The target is the ribonuclease VapC from Thermaceae.

Target sequence: MIPPFLDTSALVKRYDPHEPGGSEVRALLEGAKAVLVSSLAIVEAVSAFRIKERQGVFTPEEVHLAVEALEAHAALQYRSVPPRPPVLREAKRLLLRHKLRAYDALHLATALVVARVGGLHPQELPFWTADEEQAKAAEAEGLAVRRV

Starting nanobody, numbered sequentially along its chain: EVQLLESGGGEVQPGGSLRLSCAASGFTFGSSALSWYRQAPGKQREWVSTIFVGGSTKYAESVKGRFTISRDNAKNTLYLQMSSLRAEDTAVYYCAKGEGFAAGGYKNQKYYGYWGQGTLVTVKP

Modelled complex:
Amino acid sequence: MIPPFLDTSALVKRYDPHEPGGSEVRALLEGAKAVLVSSLAIVEAVSAFRIKERQGVFTPEEVHLAVEALEAHAALQYRSVPPRPPVLREAKRLLLRHKLRAYDALHLATALVVARVGGLHPQELPFWTADEEQAKAAEAEGLAVRRV
Amino acid sequence: EVQLLESGGGEVQPGGSLRLSCAASGFTFGSSALSWYRQAPGKQREWVSTIFVGGSTKYAESVKGRFTISRDNAKNTLYLQMSSLRAEDTAVYYCAKGEGFAAGGYKNQKYYGYWGQGTLVTVKP
Repeated sequence: MIPPFLDTSALVKRYDPHEPGGSEVRALLEGAKAVLVSSLAIVEAVSAFRIKERQGVFTPEEVHLAVEALEAHAALQYRSVPPRPPVLREAKRLLLRHKLRAYDALHLATALVVARVGGLHPQELPFWTADEEQAKAAEAEGLAVRRV
Repeated sequence: EVQLLESGGGEVQPGGSLRLSCAASGFTFGSSALSWYRQAPGKQREWVSTIFVGGSTKYAESVKGRFTISRDNAKNTLYLQMSSLRAEDTAVYYCAKGEGFAAGGYKNQKYYGYWGQGTLVTVKP
């Protein structure tokens, strides 16, 4: 079974029961032996939890519990991929071709590089995102896109 | 399929101790928050304790200092060590599996999709 790749917009849904699509993300992650993420997703998820605190969705205690869970999940289940030079090169190509923010391109680039290194066609790698512009770019690059 | 099976209940004298177990299967054991709940006769089910994915623990005020939640990831088993038991601790004890975090989410029964059948603890008068 090929591990799914999640960008930050999908990953954070695991940690907030009020997020639309959260039940689908949690079901995926409870069934998965491993999950692929960019190492940037961990940092971005912490930022997202703090944004939820400023919006009144999380209390400070809930931010700490979410970070604790995120870090434990990363140790158990998340295969974190750092943005090494091949990823950086791919992200630059993607930015020249798609309407993406820099961090969005880094996530997509990570998925494409992981597929290439693993000898997979992009269509074999499930790519989970909650961001419509990311989903469009990932489809155009041939990944098996799952929108949440 | 997610399964939770409690054991270790029984009769005990006031001041006594029991250790409850919850054998779990069908999910990655260490990846979920796990809780104990209890239901006394004629009462609503109430939260007792939670162990979070990262190992933090929380307890209901009525059991702090007397009960200890723990888990053994190698055995896929959740425990509740109960000591200094009182008549008011008489209840059916349930284990429950949840994932959600939000304002008060770990105490809210709706964020627990899977429950055991329960094990009865009776503290004799």

All structures and effects described here come from computation, not from experiment.

## Variant 1

What does F52L/G105K, in CDR2 and CDR3, do to the starting design?

Prediction: Computed binding hardly changes, and the start remains the reference. Leu52 rests against the target's Leu65, as Phe52 does. Lys105 forms a salt bridge to target Glu62 where glycine has no steady contact, yet the pair brings no net gain.

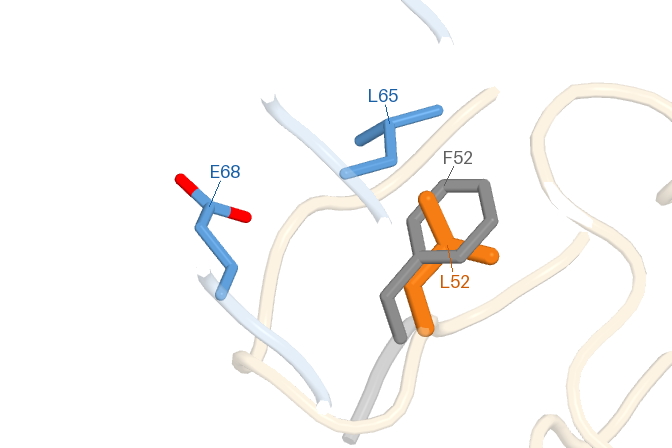
F52L near target Leu65 and Glu68, with the old side chain gray, the new one orange and target residues blue. Dashes in these pictures mark polar contacts in a single prediction; a bond that most other predictions lack is treated as absent in the text.

## Variant 2

How does F101N in CDR3 fare?

Prediction: It ranks about the same and is not kept. Phe101 only brushes target Tyr15 and Pro17, and Asn101 is similarly loose beside target Arg14, Tyr15 and Arg26. Neither seems to contribute much in this setting.

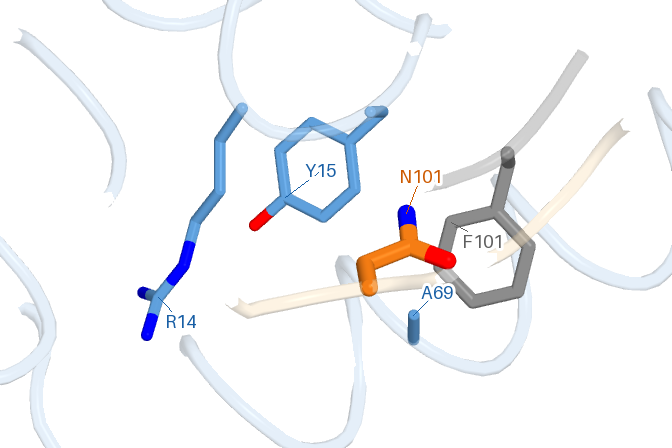
F101N near target Arg14, Tyr15 and Ala69, with the old binder overlaid on the new pose.

## Variant 3

What follows from S31L/G104I, in CDR1 and CDR3?

Prediction: The pair is predicted to improve binding and becomes the reference. Leu31 keeps serine's backbone hydrogen bond to target His73 and adds packing against His73, Leu76 and Gln77. Ile104 trades glycine's backbone hydrogen bond to target Glu62 for packing against Pro17, Phe58 and Glu62. Burying nonpolar surface probably helps, though neither replacement can be credited alone.

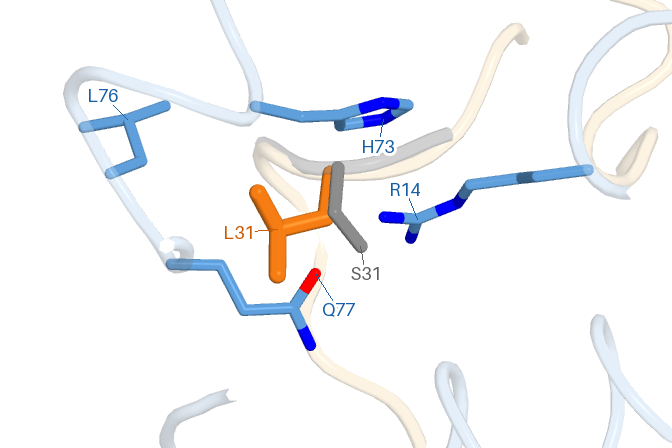
S31L near target His73, Leu76 and Gln77.

## Variant 4

How does G54K in CDR2 compare with the reference?

Prediction: It ranks worse and is dropped. Gly54 grazes target Glu68 and Ala72, while lysine lies against both and forms a salt bridge to Glu71. However, the binder's Ser56 loses its backbone hydrogen bond to target Glu68, suggesting that the loop relies on glycine's flexibility.

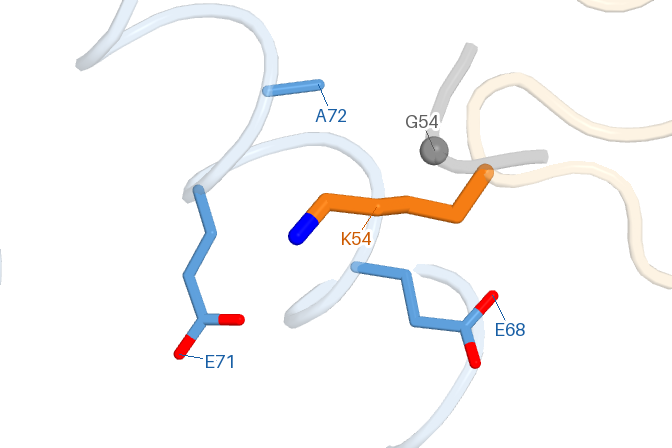
G54K near target Glu68, Glu71 and Ala72.

## Variant 5

What happens with L31N/A103R, in CDR1 and CDR3?

Prediction: This variant is far less likely to bind, by the model, and is set aside. Its placement is too uncertain to describe new contacts. In the reference, Leu31 covers target His73, Leu76 and Gln77, and Ala103 fits against target Leu65 and Ala66. Lost nonpolar packing, crowding by arginine, or both could be responsible.

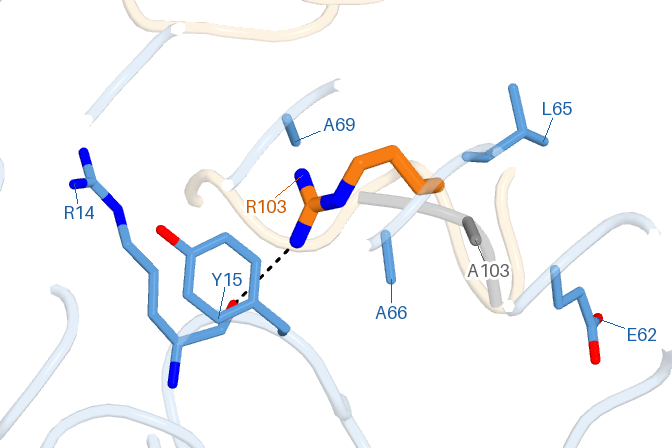
A103R near target Glu62, Leu65 and Ala66.

## Variant 6

What is the effect of S56H/A102T, in CDR2 and CDR3?

Prediction: Computed binding goes down, so the reference stands. His56 leans on target Leu65 but gives up serine's hydrogen bonding to Glu68. Thr102 loses alanine's packing against target Tyr15 and Ala66. New contacts from the binder's Gly100 and Phe101 apparently fail to compensate.

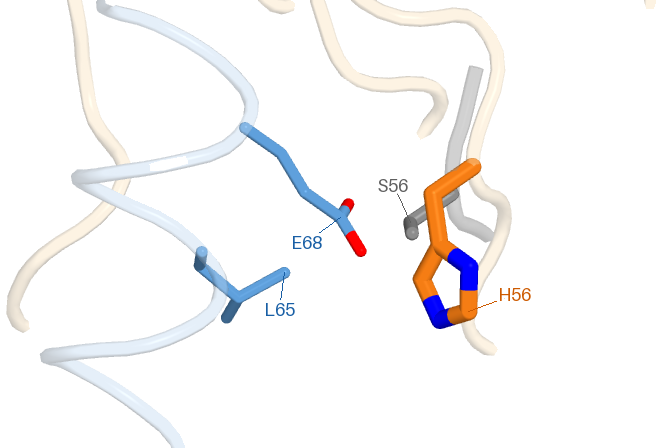
S56H near target Leu65 and Glu68.

## Variant 7

Where does S32A/S56G, in CDR1 and CDR2, rank?

Prediction: It ranks worse and is not retained. Ala32 loses serine's faint contact with target Glu30, and Gly56 only skims target Glu68 instead of hydrogen bonding to it. The latter loss is a plausible cause, although the two replacements are not separated.

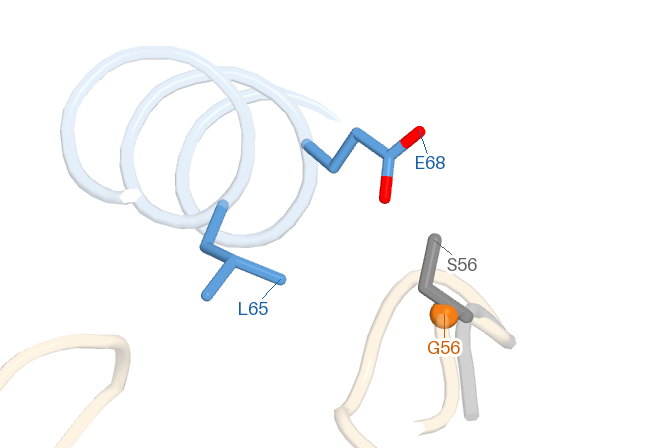
S56G near target Leu65 and Glu68.

## Variant 8

What does Y111W in CDR3 do?

Prediction: Computed binding stays level, and tyrosine is retained. Both rings sit against target Pro17. Tryptophan also reaches target His18, but the larger ring offers no evident advantage.

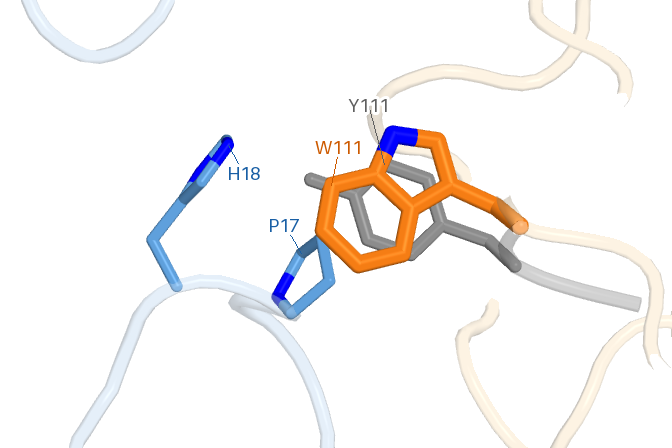
Y111W near target Pro17 and His18.

## Variant 9

How does S32R/A102W, in CDR1 and CDR3, fare?

Prediction: The pair is predicted to impair binding and is discarded. Arg32 turns a faint contact with target Glu30 into a salt bridge, but the binder's Lys97 loses its own bridge to that residue. Trp102 meets target Pro17 and Arg26 instead of Tyr15 and Ala66, perhaps because it cannot fit alanine's space.

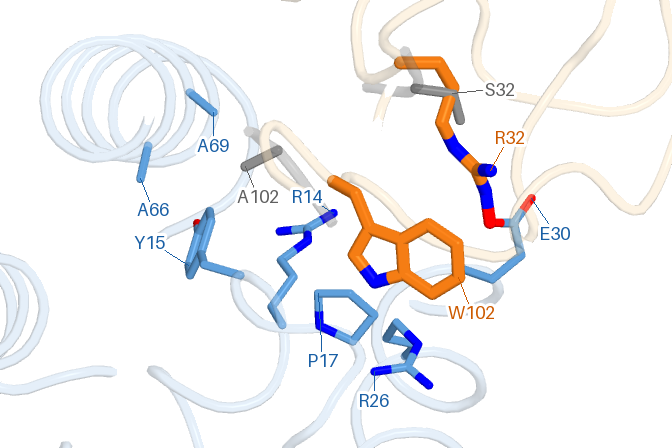
S32R/A102W near target Tyr15, Pro17, Arg26 and Glu30.

## Variant 10

What comes of E99L in CDR3?

Prediction: The ranking is essentially unchanged, as is the reference. Glu99 packs and forms a salt bridge with target Arg26, but lies near the like-charged Glu30. Leucine removes both bridge and repulsion, and backbone hydrogen bonds now join Leu99 to target Arg26 and Gly100 to target Glu30. These effects may cancel.

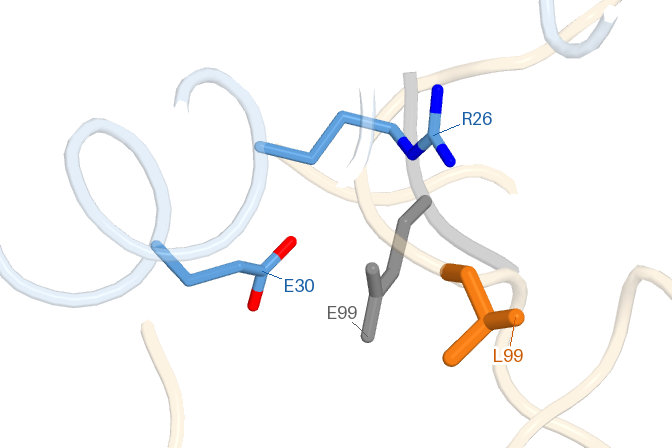
E99L near target Arg26 and Glu30.

## Variant 11

How does F52I/A103S, in CDR2 and CDR3, compare?

Prediction: By the model, it is about as likely to bind, and it is not kept. Ile52 contacts target Glu68 instead of Leu65, while Ser103 loses alanine's close fit against target Leu65 and Ala66. Gains elsewhere, including a backbone hydrogen bond from binder Gly55 to target Glu68, may offset the losses.

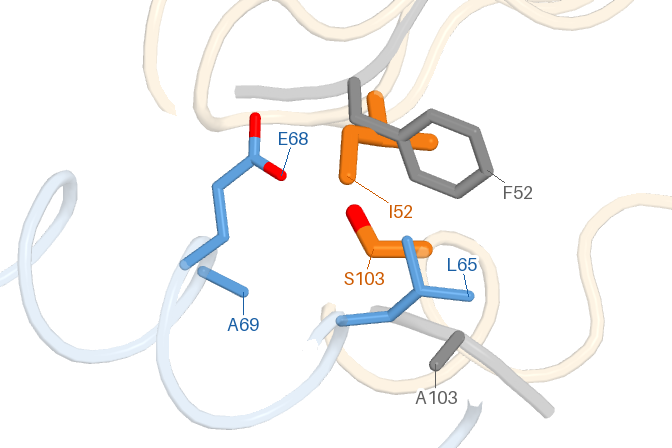
F52I/A103S near target Leu65, Glu68 and Ala69, with the old binder overlaid on the new pose.

## Variant 12

What happens with S32Y in CDR1?

Prediction: Computed binding goes up, making this the reference. Tyrosine lies against target Glu30, which serine scarcely reaches, and the binder's Val53 gains contact with target Ala69. The neutral ring seems to fill space without displacing the binder's Lys97 salt bridge, which the Arg32 variant loses.

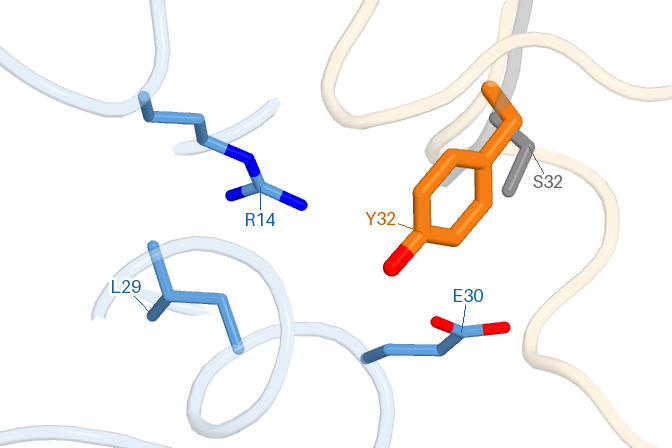
S32Y near target Arg14, Leu29 and Glu30.

## Variant 13

What is the effect of F52L/V53P in CDR2?

Prediction: It ranks level with the reference, which stays. Leu52 preserves the contact with target Leu65, and Pro53 keeps valine's contact with target Ala69 but not Ala72. Both positions appear to tolerate some other nonpolar shapes.

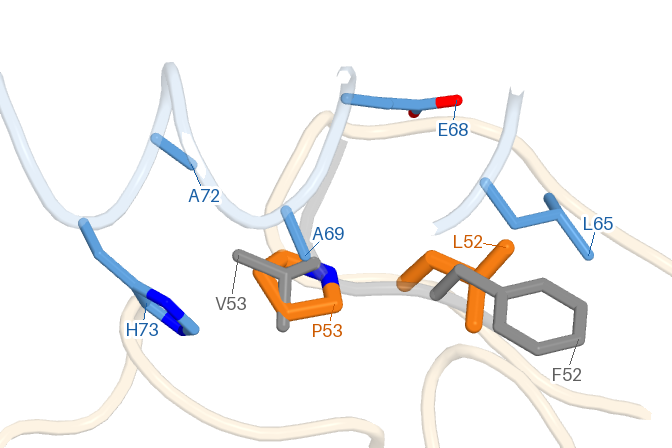
F52L/V53P near target Leu65, Ala69 and Ala72.

## Variant 14

Where does Y106K in CDR3 rank?

Prediction: It ranks worse and is dropped. Tyr106 lightly touches target Glu61, whereas lysine forms a salt bridge to Glu62. Meanwhile, binder Ala103 loses contact with target Leu65, and binder Tyr111 loses its hydrogen bond to target His18. The bridge may come at the expense of the loop's fit.

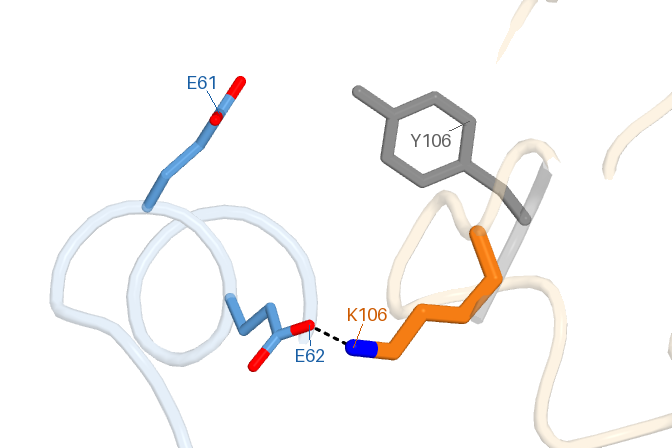
Y106K near target Glu61 and Glu62.

## Variant 15

What does F101N in CDR3 do to the current reference?

Prediction: Here it is predicted to improve binding, and it is carried forward. Phe101 rests on target Tyr15, while Asn101 reaches both Tyr15 and Ala69. Elsewhere, the binder gains a hydrogen bond from Tyr32 to target Arg14, a salt bridge from Glu99 to target Arg26, and a backbone hydrogen bond from Gly105 to target Glu62. The same replacement is neutral in variant 2, so its value probably depends on those adopted since.

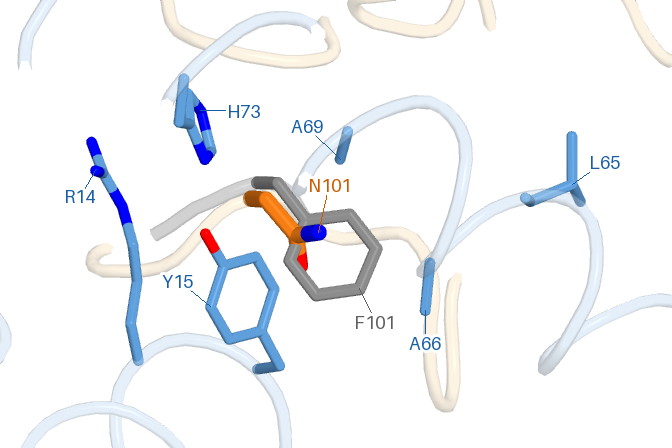
F101N near target Arg14, Tyr15 and Ala69.

## Variant 16

What follows from I104L/G105R in CDR3?

Prediction: Computed binding goes down sharply, and the pair is rejected. Leu104 keeps isoleucine's contacts except target Pro17. Arg105 exchanges glycine's backbone hydrogen bond to target Glu62 for a salt bridge, and also engages Pro17 and His18. However, binder Tyr32 loses its bond to target Arg14, and binder Val53 and Lys58 lose packing. The wider interface may shift, though neither replacement can be singled out.

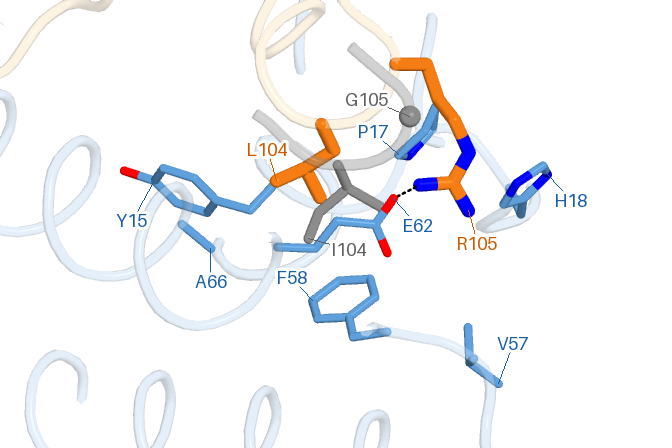
I104L/G105R near target Pro17, His18, Phe58 and Glu62.

## What the predictions favor

The best design carries S31L/S32Y/F101N/G104I and ranks far better than the start, with a confidently predicted interface.

Final sequence: EVQLLESGGGEVQPGGSLRLSCAASGFTFGLYALSWYRQAPGKQREWVSTIFVGGSTKYAESVKGRFTISRDNAKNTLYLQMSSLRAEDTAVYYCAKGEGNAAIGYKNQKYYGYWGQGTLVTVKP

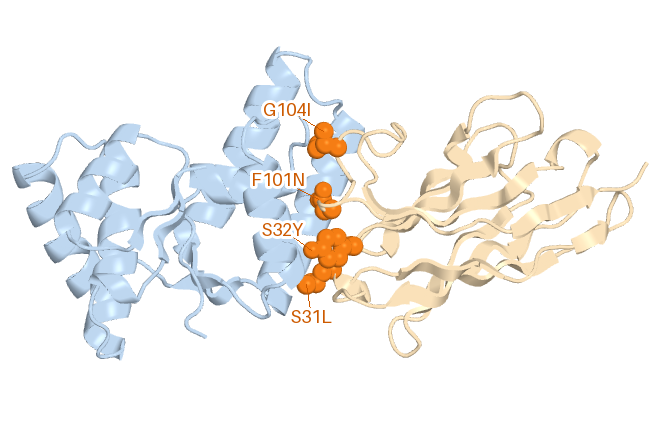
The final complex, with the target pale blue, the binder pale orange and side chains that differ from the start as orange spheres.

The predictions favor nonpolar side chains at binder positions 31 and 104: leucine against target His73, Leu76 and Gln77, and isoleucine against target Pro17, Phe58, Glu62 and Ala66. They also favor Tyr32 beside target Arg14 and Glu30 and, with these in place, a compact Asn101 against target Tyr15 and Ala69.

Around these, the model prefers to keep Ser56 bonded to target Glu68, Lys97 paired with target Glu30, Tyr106 beside target Glu61, and small residues at binder positions 54, 102 and 103. Positions 52, 53, 99 and 111 are more tolerant. The main thing to avoid is adding lysine or arginine merely to reach the target's glutamates: no variant that does so ranks better, and most lose existing contacts.